A nanobody against an elongation factor Tu-type domain

The site on this elongation factor Tu-type domain-containing protein mixes two kinds of chemistry. Its strands display valine, leucine, alanine and methionine among lysines and glutamates, and an adjoining loop carries a glutamate, a histidine and an arginine. A binder has to cover the nonpolar surface while accommodating charges of both signs.

The target sequence is: MVRILGRKRHKGEIIASRYPVGKFRVEKVLKVAFREVLVGEVLEGIIYPGYKLKGSSVGVIRAIEREHRKVDFAVAGDKVAIMMESPTKAEEGQILEVYQS

The starting binder, a nanobody of 125 residues, is: QVQLQESGGGLVQAGGSLRLSCAASGRTFSRLAMGWYRQAPGKEREFVATIFVEGGTKYADSVKGRFTISRDNAKNTVYLQMNSLKPEDTAVYYCAADTFDLLLVAGYEKAYDYWGQGTQVTVSS

Computed backbone of the complex, before any changes:
């Protein structure tokens, strides 16, 4: 992997970090109010709103629900719904890497 | 695996009441989110009601105030009490269950992995 001229890209739908901070297994993909919602399980790490999921596209997490409540974060073992600000275009069964930036 | 069996459907006059039951087997019922859906002839299946693991509920606007979902964990059974029935309520009613206990997706049939065979409710004018 080559860091082009030492530059890092800004936030948004790009990945700035070299390494992921977690993994998320997608079990269901839905559309709710025109937003992609991923239902599944956090496999590794901690995820927060604003973190990114790498599917076919890089998506930014808008909100996380656990046990029918909006939560500020989710940890490994949690079964959650993730509402995406921008879509990942993930498929069911896919494991997505989680990036802080 | 979860197996679901509905009962209690039938023919009823408008303004009447029916109580549907859905017996669940094959997995711990108390850990399942449970729901009711219905499908009228020529229409897509639509959400009716959901009851969460801890007892909270959600209803479609068209049935709110008339229908009540409840659960009895000792009997592994979920119920739908249907009052003030209208001809528009005529449909096959399906019980649904899922291991994800999530409000955000509760009204979406794709959220539910397990389905019963359905029970016919016919409301005559």
């Amino acid at each position: 992997m080559v860091r082009i001229l030492g530059r890092k890209r800004h936030k948004g739908e790009i990945i700035a970090s070299r390494y992921p901070v977690g993994k998320f297994r997608v079990e269901k993909v839905l559309k709710v109010a025109f937003r992609e919602v991923l239902v599944g399980e956090v496999l590794e790490g901690i995820i927060y709103p604003g973190y990114k999921l790498k599917g076919s596209s890089v998506g930014v997490i808008r909100a996380i629900e656990r046990e029918h409540r909006k939560v500020d974060f989710a940890v490994a073992g949690d079964k959650v719904a993730i509402m995406m600000e921008s879509p990942t275009k993930a498929e069911e069964g896919q494991i997505l890497e989680v990036y802080q930036s | 695996q979860v197996q679901l069996q509905e009962s209690g459907g039938g023919l009823v006059q408008a303004g009447g009441s029916l109580r549907l039951s859905c017996a669940a087997s094959g997995r711990t019922f108390s850990r399942l989110a449970m729901g009711w859906y219905r499908q009228a002839p020529g229409k897509e299946r639509e959400f009716v009601a959901t009851i969460f693991v801890e007892g909270g509920t959600k209803y479609a606007d068209s049935v709110k105030g008339r229908f009540t979902i409840s659960r009895d964990n000792a009997k592994n059974t979920v119920y739908l009490q249907m009052n003030s029935l209208k001809p528009e309520d005529t449909a096959v009613y399906y019980c649904a269950a899922d291991t994800f206990d999530l409000l955000l997706v509760a009204g979406y049939e794709k959220a539910y992995d397990y389905w019963g065979q359905g029970t016919q409710v016919t409301v005559s004018s």

Residues are numbered sequentially along each chain, without an antibody numbering scheme. All structures and binding outcomes here come from computation, and none from experiment. The starting nanobody meets the target through its third complementarity-determining region, CDR3. Every change is in the binder, and each variant is made from and compared with the reference, the best design up to that point.

1. Changing Phe100 to Tyr, Tyr108 to Pro and Ala111 to Leu is predicted to diminish binding. In the reference, Phe100 lies against target Glu27, Val39, Gly40 and Lys79, Tyr108 covers target Leu30 and Val32, and Ala111 makes a backbone hydrogen bond to target Lys28. The variant cannot be placed reliably on the target, and the loss cannot be assigned to any one change.

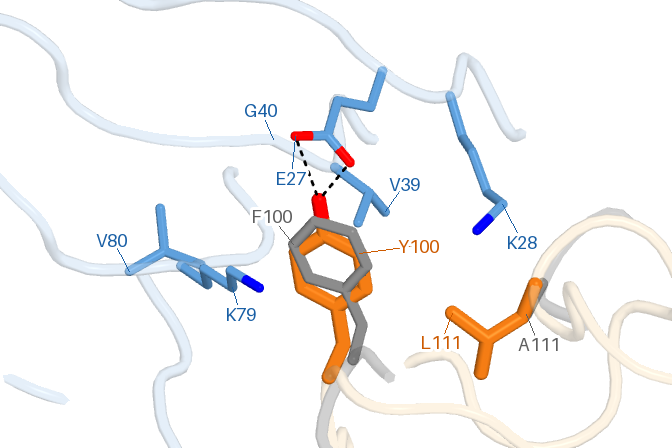
Phe100 to Tyr and Ala111 to Leu, with old side chains in gray, new ones in orange and target residues, including Glu27, Lys28 and Val39, in blue. Only one of the repeated predictions is pictured each time, with dashes for its possible hydrogen bonds; the text follows the consensus of the predictions, so the two can differ.

2. With Tyr112 to Phe and Asp113 to Glu, computed binding goes down. Tyr112 only grazes target Lys28, whereas Asp113 forms a salt bridge with it. A longer acid may fit that bridge less well, but the variant's position is uncertain and the lost hydroxyl could also matter.

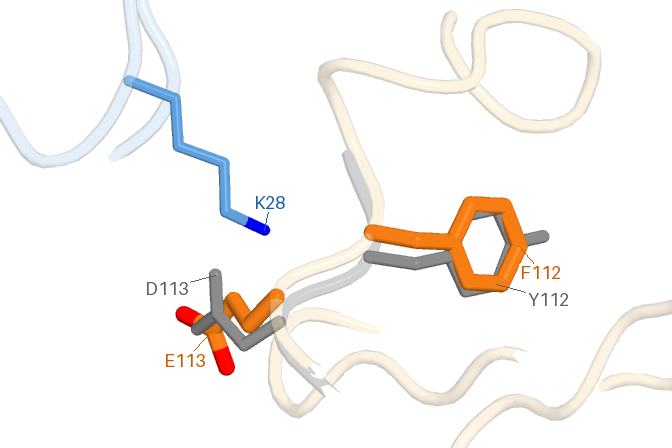
Tyr112 to Phe and Asp113 to Glu beside target Lys28.

3. The Leu104 to Tyr variant is predicted to bind worse. Leucine rests on target Val37 and Met83 while its backbone hydrogen-bonds to target Glu65. No dependable arrangement emerges for tyrosine, whose rigid ring and polar tip may suit this nonpolar patch poorly.

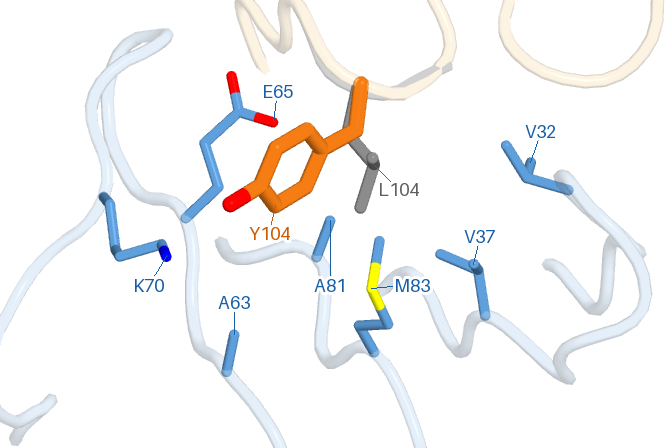
Leu104 to Tyr among target Val37, Glu65 and Met83.

4. Asp101 to Gly lowers computed binding. Asp101 and target His68 share a hydrogen bond between their backbones, which glycine could in principle keep, so that contact does not explain the result. Added flexibility in CDR3 is a possible cause, though the modelled complex is too uncertain to show it.

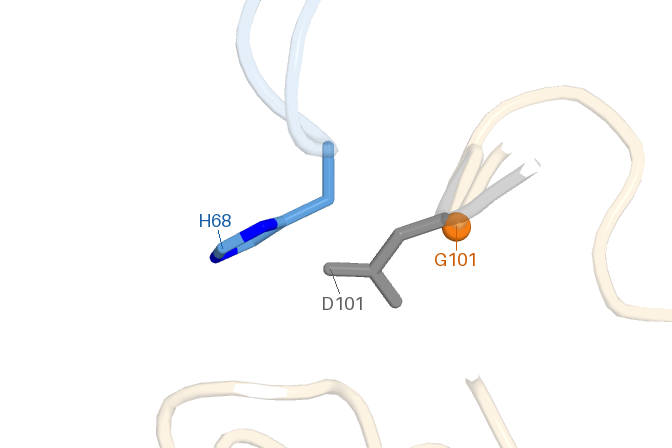
Asp101 to Gly next to target His68.

5. Leu103 to Gly leaves predicted binding about the same. Packing against target His68 disappears with the side chain, but the backbone hydrogen bond to target Glu65 survives. The leucine side chain therefore seems to contribute little. The change is not carried forward.

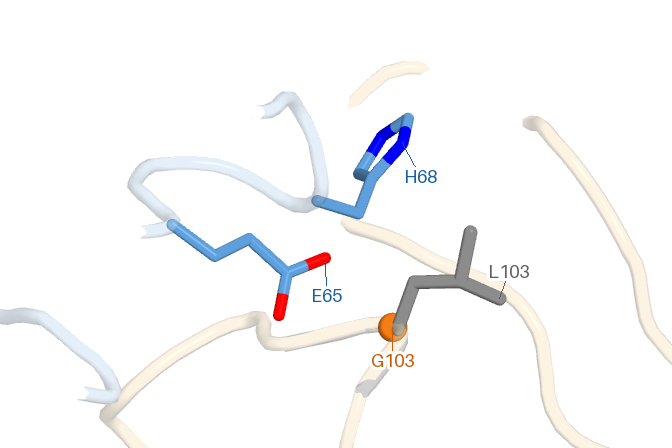
Leu103 to Gly with target Glu65 and His68.

6. On changing Tyr108 to Ser, computed binding falls. The tyrosine ring spans target Leu30 and Val32, and the serine variant has no well-defined placement. Serine is plausibly too short to make a useful contact with that stretch of the target.

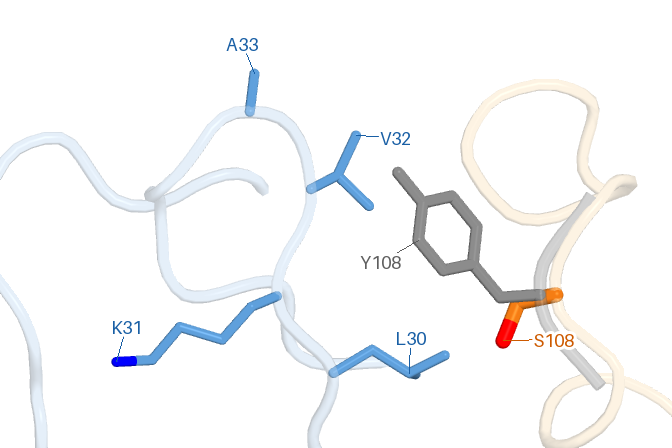
Tyr108 to Ser near target Leu30, Lys31 and Val32.

7. Phe100 to Tyr, made alone, has no appreciable effect on computed binding. The ring keeps its contacts with target Glu27, Val39, Gly40 and Lys79, and the residue adds a hydrogen bond to Glu27. Binder Asp113, however, now lies near that same glutamate, and their repulsion may offset the gain. This tolerance suggests that the loss in variant 1 involves its other changes. The starting design remains the reference.

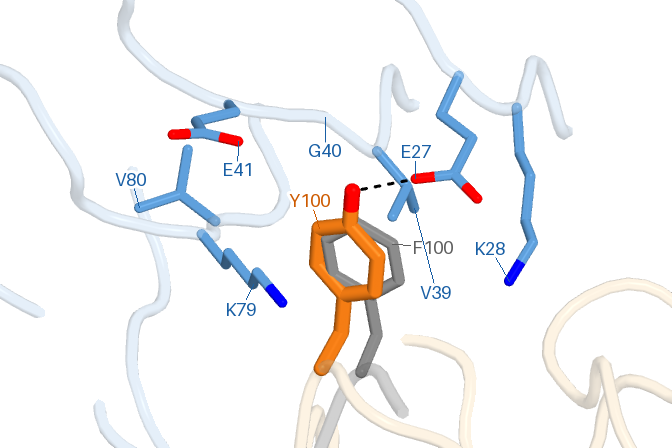
Phe100 to Tyr against target Glu27, Val39, Gly40 and Lys79.

8. A variant combining Leu102 to Val with Leu104 to Trp is predicted to bind about as well as the reference. Valine retains target Glu65, Val80 and Ala81 but no longer reaches Val39. Tryptophan gives up target Val37, spreads over Ala63 to Glu65 and Ala81 to Met83, and adds a further hydrogen bond to Glu65. Gains and losses may cancel, and bulk alone seems an unlikely explanation for variant 3. Neither change is kept.

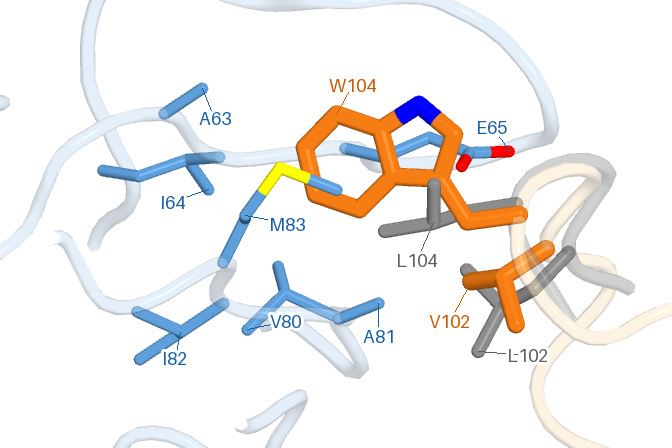
Leu102 to Val and Leu104 to Trp with target Ala63, Glu65, Ala81 and Met83.

9. Leu104 to Arg is predicted to diminish binding. A charged group replaces the hydrocarbon that covers target Val37 and Met83. The cost of taking arginine out of water onto such a surface is a likely reason, although its own contacts cannot be established.

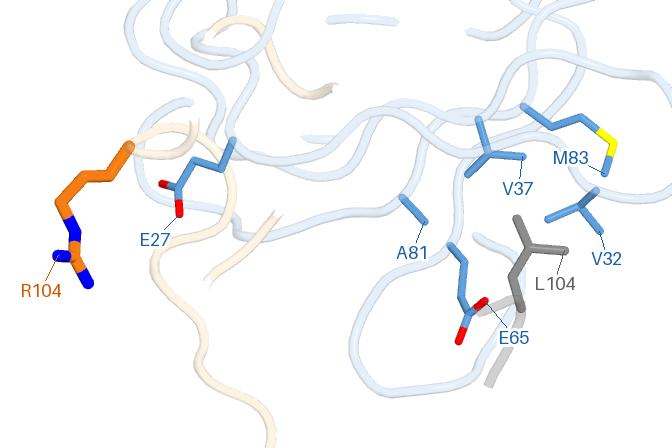
Leu104 to Arg, overlaid on the reference pose, near target Val37, Glu65 and Met83.

10. Together, Thr99 to Lys and Leu103 to Tyr are predicted to boost binding. Threonine has no steady partner, whereas lysine forms a salt bridge with target Glu27. Tyrosine preserves the backbone hydrogen bond to target Glu65 and the packing against His68. Elsewhere, binder Phe100 gains contact with target Lys28, and binder Lys110 with target Leu30. The new charge pair is an attractive explanation, but neither change is tested alone. Both enter the new reference.

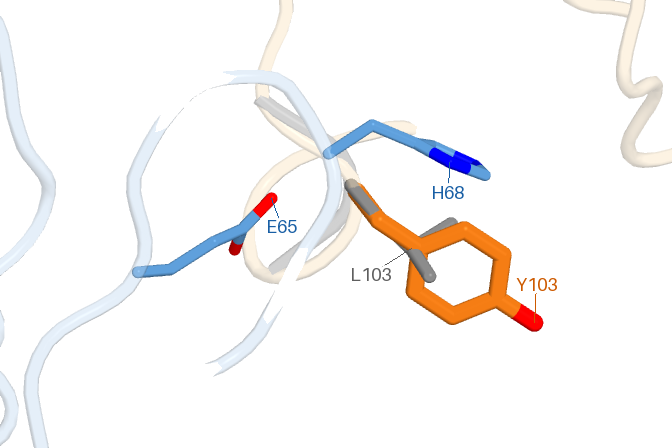
Leu103 to Tyr beside target Glu65 and His68.

11. Phe100 to Thr with Asp101 to Tyr sends computed binding sharply down, leaving no trustworthy picture of the complex. Threonine probably cannot replace a ring that reaches target Glu27, Lys28, Val39, Gly40 and Lys79. Tyrosine at 101 may also disturb the backbone pairing with target His68.

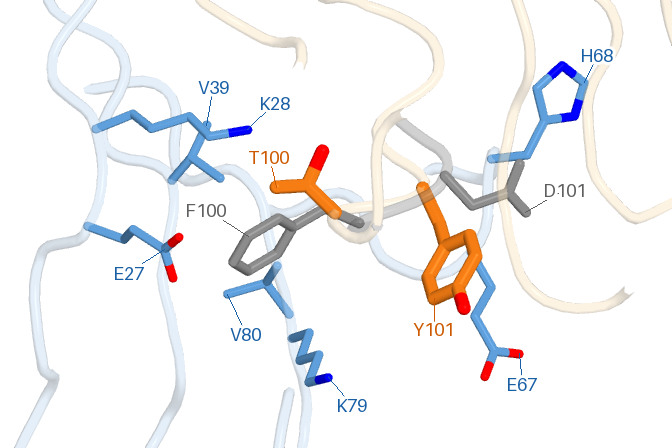
Phe100 to Thr and Asp101 to Tyr, overlaid on the reference pose, with target Glu27, Val39, His68 and Lys79.

12. The variant carrying Phe100 to Val and Leu102 to Tyr is predicted to bind far worse. Both original residues touch target Val39, and Leu102 also fits against target Glu65, Val80 and Ala81. Shrinking one and enlarging the other could leave a gap beside a crowded spot, but the new geometry is unresolved.

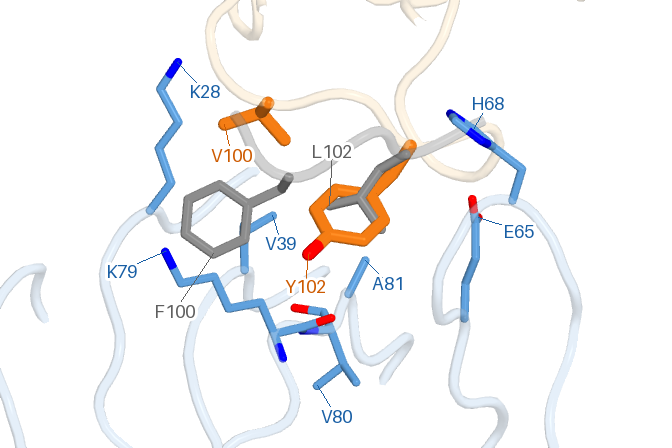
Phe100 to Val and Leu102 to Tyr around target Val39, Glu65, Val80 and Ala81.

13. Computed binding drops steeply with Phe100 to Tyr, Tyr103 to Trp and Tyr108 to Ala. No reliable complex is obtained. Since Tyr100 is tolerated in variant 7, suspicion falls on the larger ring beside target His68 and on the loss of cover for target Leu30 and Val32, which recalls variant 6.

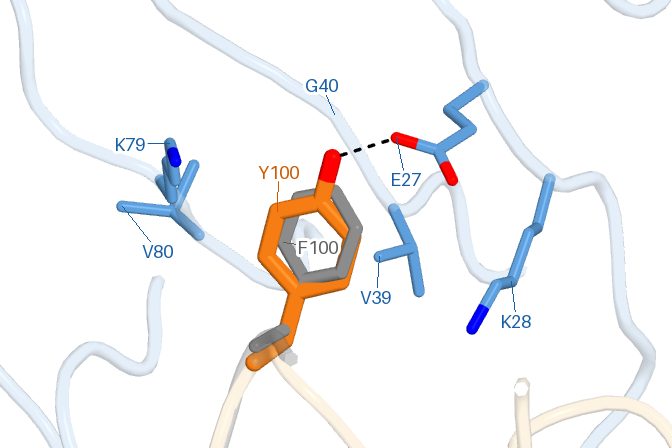
Phe100 to Tyr near target Glu27, Lys28, Val39 and Lys79.

14. Phe52 to Leu and Tyr103 to Phe are predicted to diminish binding greatly. In the reference, both Phe52, from CDR2, and Tyr103 lean on target His68. Removing one ring and the other's hydroxyl may loosen the fit around the histidine, but the variant's contacts are uncertain and the two effects cannot be separated.

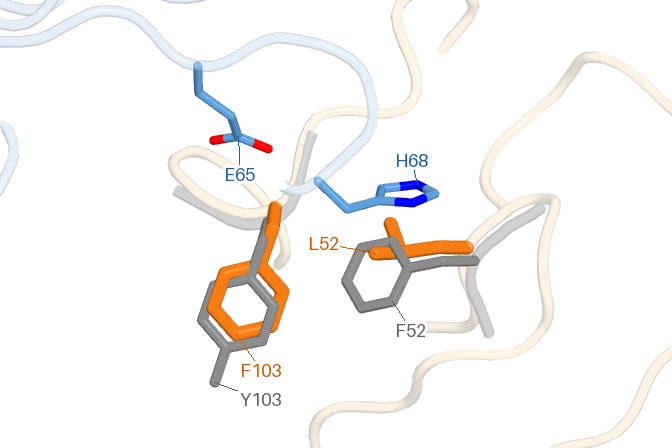
Phe52 to Leu and Tyr103 to Phe with target Glu65 and His68.

15. With Glu54 to Asp, computed binding goes up by a large margin. This CDR2 residue keeps its hydrogen bond and packing with target His68 and gains a salt bridge to target Arg69. The charge is unchanged, so the benefit probably lies in geometry: a side chain shorter by one methylene appears to position the carboxylate for both partners. This variant becomes the reference.

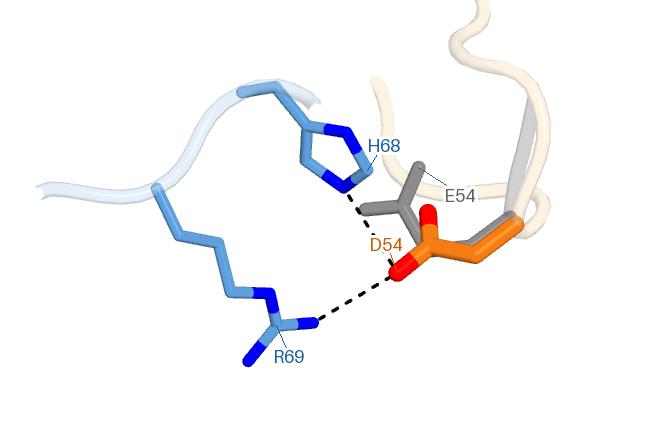
Glu54 to Asp beside target His68 and Arg69.

16. Pairing Tyr108 to Pro with Ala111 to Leu gives a variant predicted to bind much worse. The reference uses these positions to cover target Leu30 and Val32 and to make a backbone hydrogen bond to target Lys28. Proline has little reach and restricts the backbone, so it may distort this part of CDR3, although no settled structure confirms that.

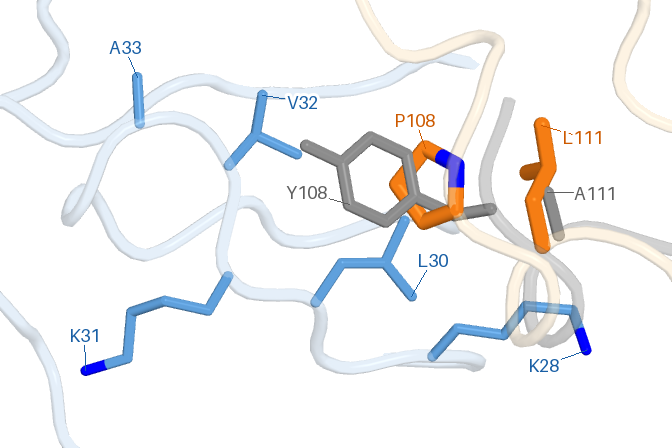
Tyr108 to Pro and Ala111 to Leu near target Lys28, Leu30 and Val32.

17. Asp98 to Thr, Tyr108 to Gln and Ala111 to Leu together raise computed binding. Asp98, initially salt-bridged to target Lys28, hardly meets it in the current reference, so a threonine with no steady contact probably sacrifices little. Gln108 trades ring packing for a hydrogen bond to the backbone of target Lys31, and Leu111 settles against target Val39. Position 111 loses its backbone hydrogen bond to target Lys28, while binder Lys110 gains one. Binder Leu104 also reaches target Val32, and binder Asp113 is no longer close to the like charge of target Glu27. No single change can take the credit, but the presence of Leu111 here points toward proline as the trouble in variants 1 and 16. All three changes pass into the reference.

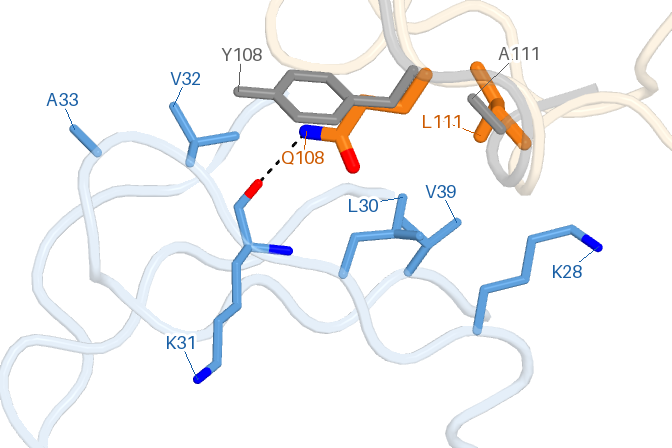
Tyr108 to Gln and Ala111 to Leu with target Lys28, Lys31 and Val39.

18. Changing Asp101 to Leu, Leu102 to Tyr and Leu111 to Tyr causes a large fall in computed binding. Asp101 by now touches target Glu67 and has an additional hydrogen bond to His68, which a leucine side chain could not supply. Leu102 and Leu111 both meet target Val39, where two tyrosines may be too crowded. These remain inferences, since the variant's placement is unclear.

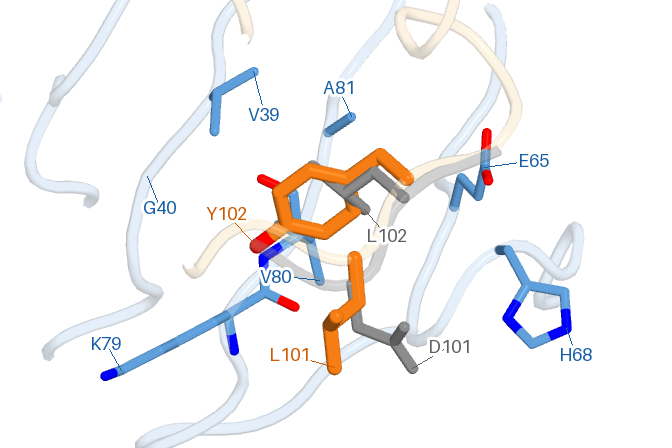
Asp101 to Leu and Leu102 to Tyr among target Val39, Glu65, His68 and Ala81.

19. Asp54 to Glu is predicted to weaken binding. The hydrogen bond and packing with target His68 and the salt bridge to Arg69 are lost, and the longer acid sits near the negative charge of target Glu67. This agrees with variant 15 in a different background, and Asp54 is retained.

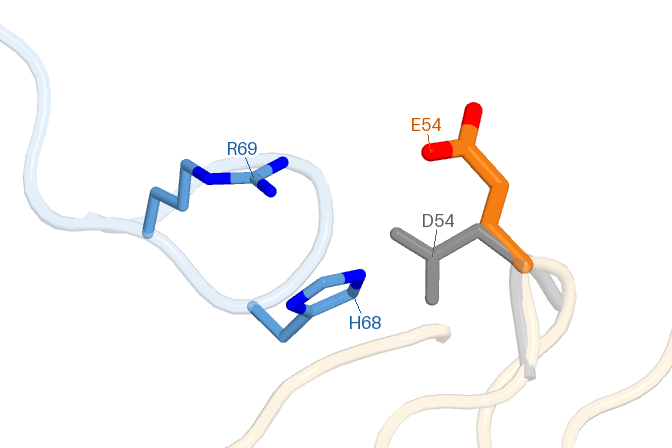
Asp54 to Glu beside target His68 and Arg69.

The best design overall is variant 17, which has a confidently modelled interface and is predicted to bind far better than the start. It carries Glu54 to Asp, Asp98 to Thr, Thr99 to Lys, Leu103 to Tyr, Tyr108 to Gln and Ala111 to Leu.

Its sequence is: QVQLQESGGGLVQAGGSLRLSCAASGRTFSRLAMGWYRQAPGKEREFVATIFVDGGTKYADSVKGRFTISRDNAKNTVYLQMNSLKPEDTAVYYCAATKFDLYLVAGQEKLYDYWGQGTQVTVSS

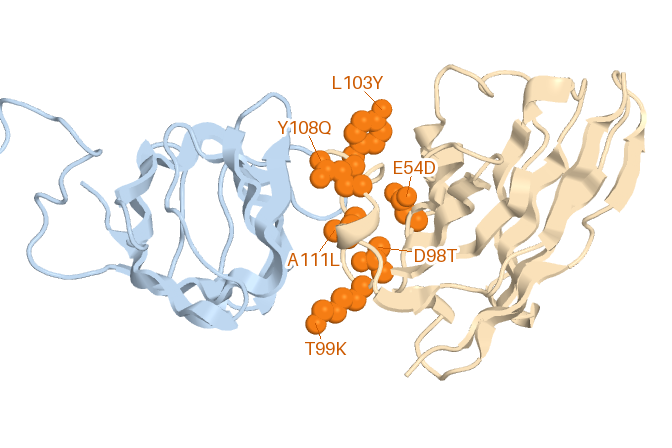
The final complex, with the target in pale blue, the binder in pale orange and side chains that differ from the start as orange spheres.

Against this target, the predictions favor a nonpolar CDR3 surface laid across the strands. Binder position 100 suits an aromatic ring over target Val39, Gly40 and the neighboring charged side chains. Leucines at 102, 104 and 111 and valine at 105 cover target Leu30, Val32, Val37, Val39, Val80, Ala81 and Met83. Backbone hydrogen bonds from binder positions 101, 103, 104 and 110 tie the loop to target His68, Glu65 and Lys28.

Around this core, the predictions favor polar groups of suitable charge and length. The clearest case is aspartate at binder position 54, facing target His68 and Arg69, while binder Phe52, Asp101 and Tyr103 also surround the histidine. Lysine at 99 for target Glu27, aspartate at 113 for target Lys28 and glutamine at 108 for the backbone of target Lys31 fit the same pattern, though their support comes from combined changes.

The single changes to avoid, on these predictions, are glutamate at 54, glycine at 101, tyrosine or arginine at 104 and serine at 108. Small side chains at 100, tyrosine at 102 and proline or alanine at 108 also warrant caution, although they appear only in disfavored combinations and their individual costs are unknown.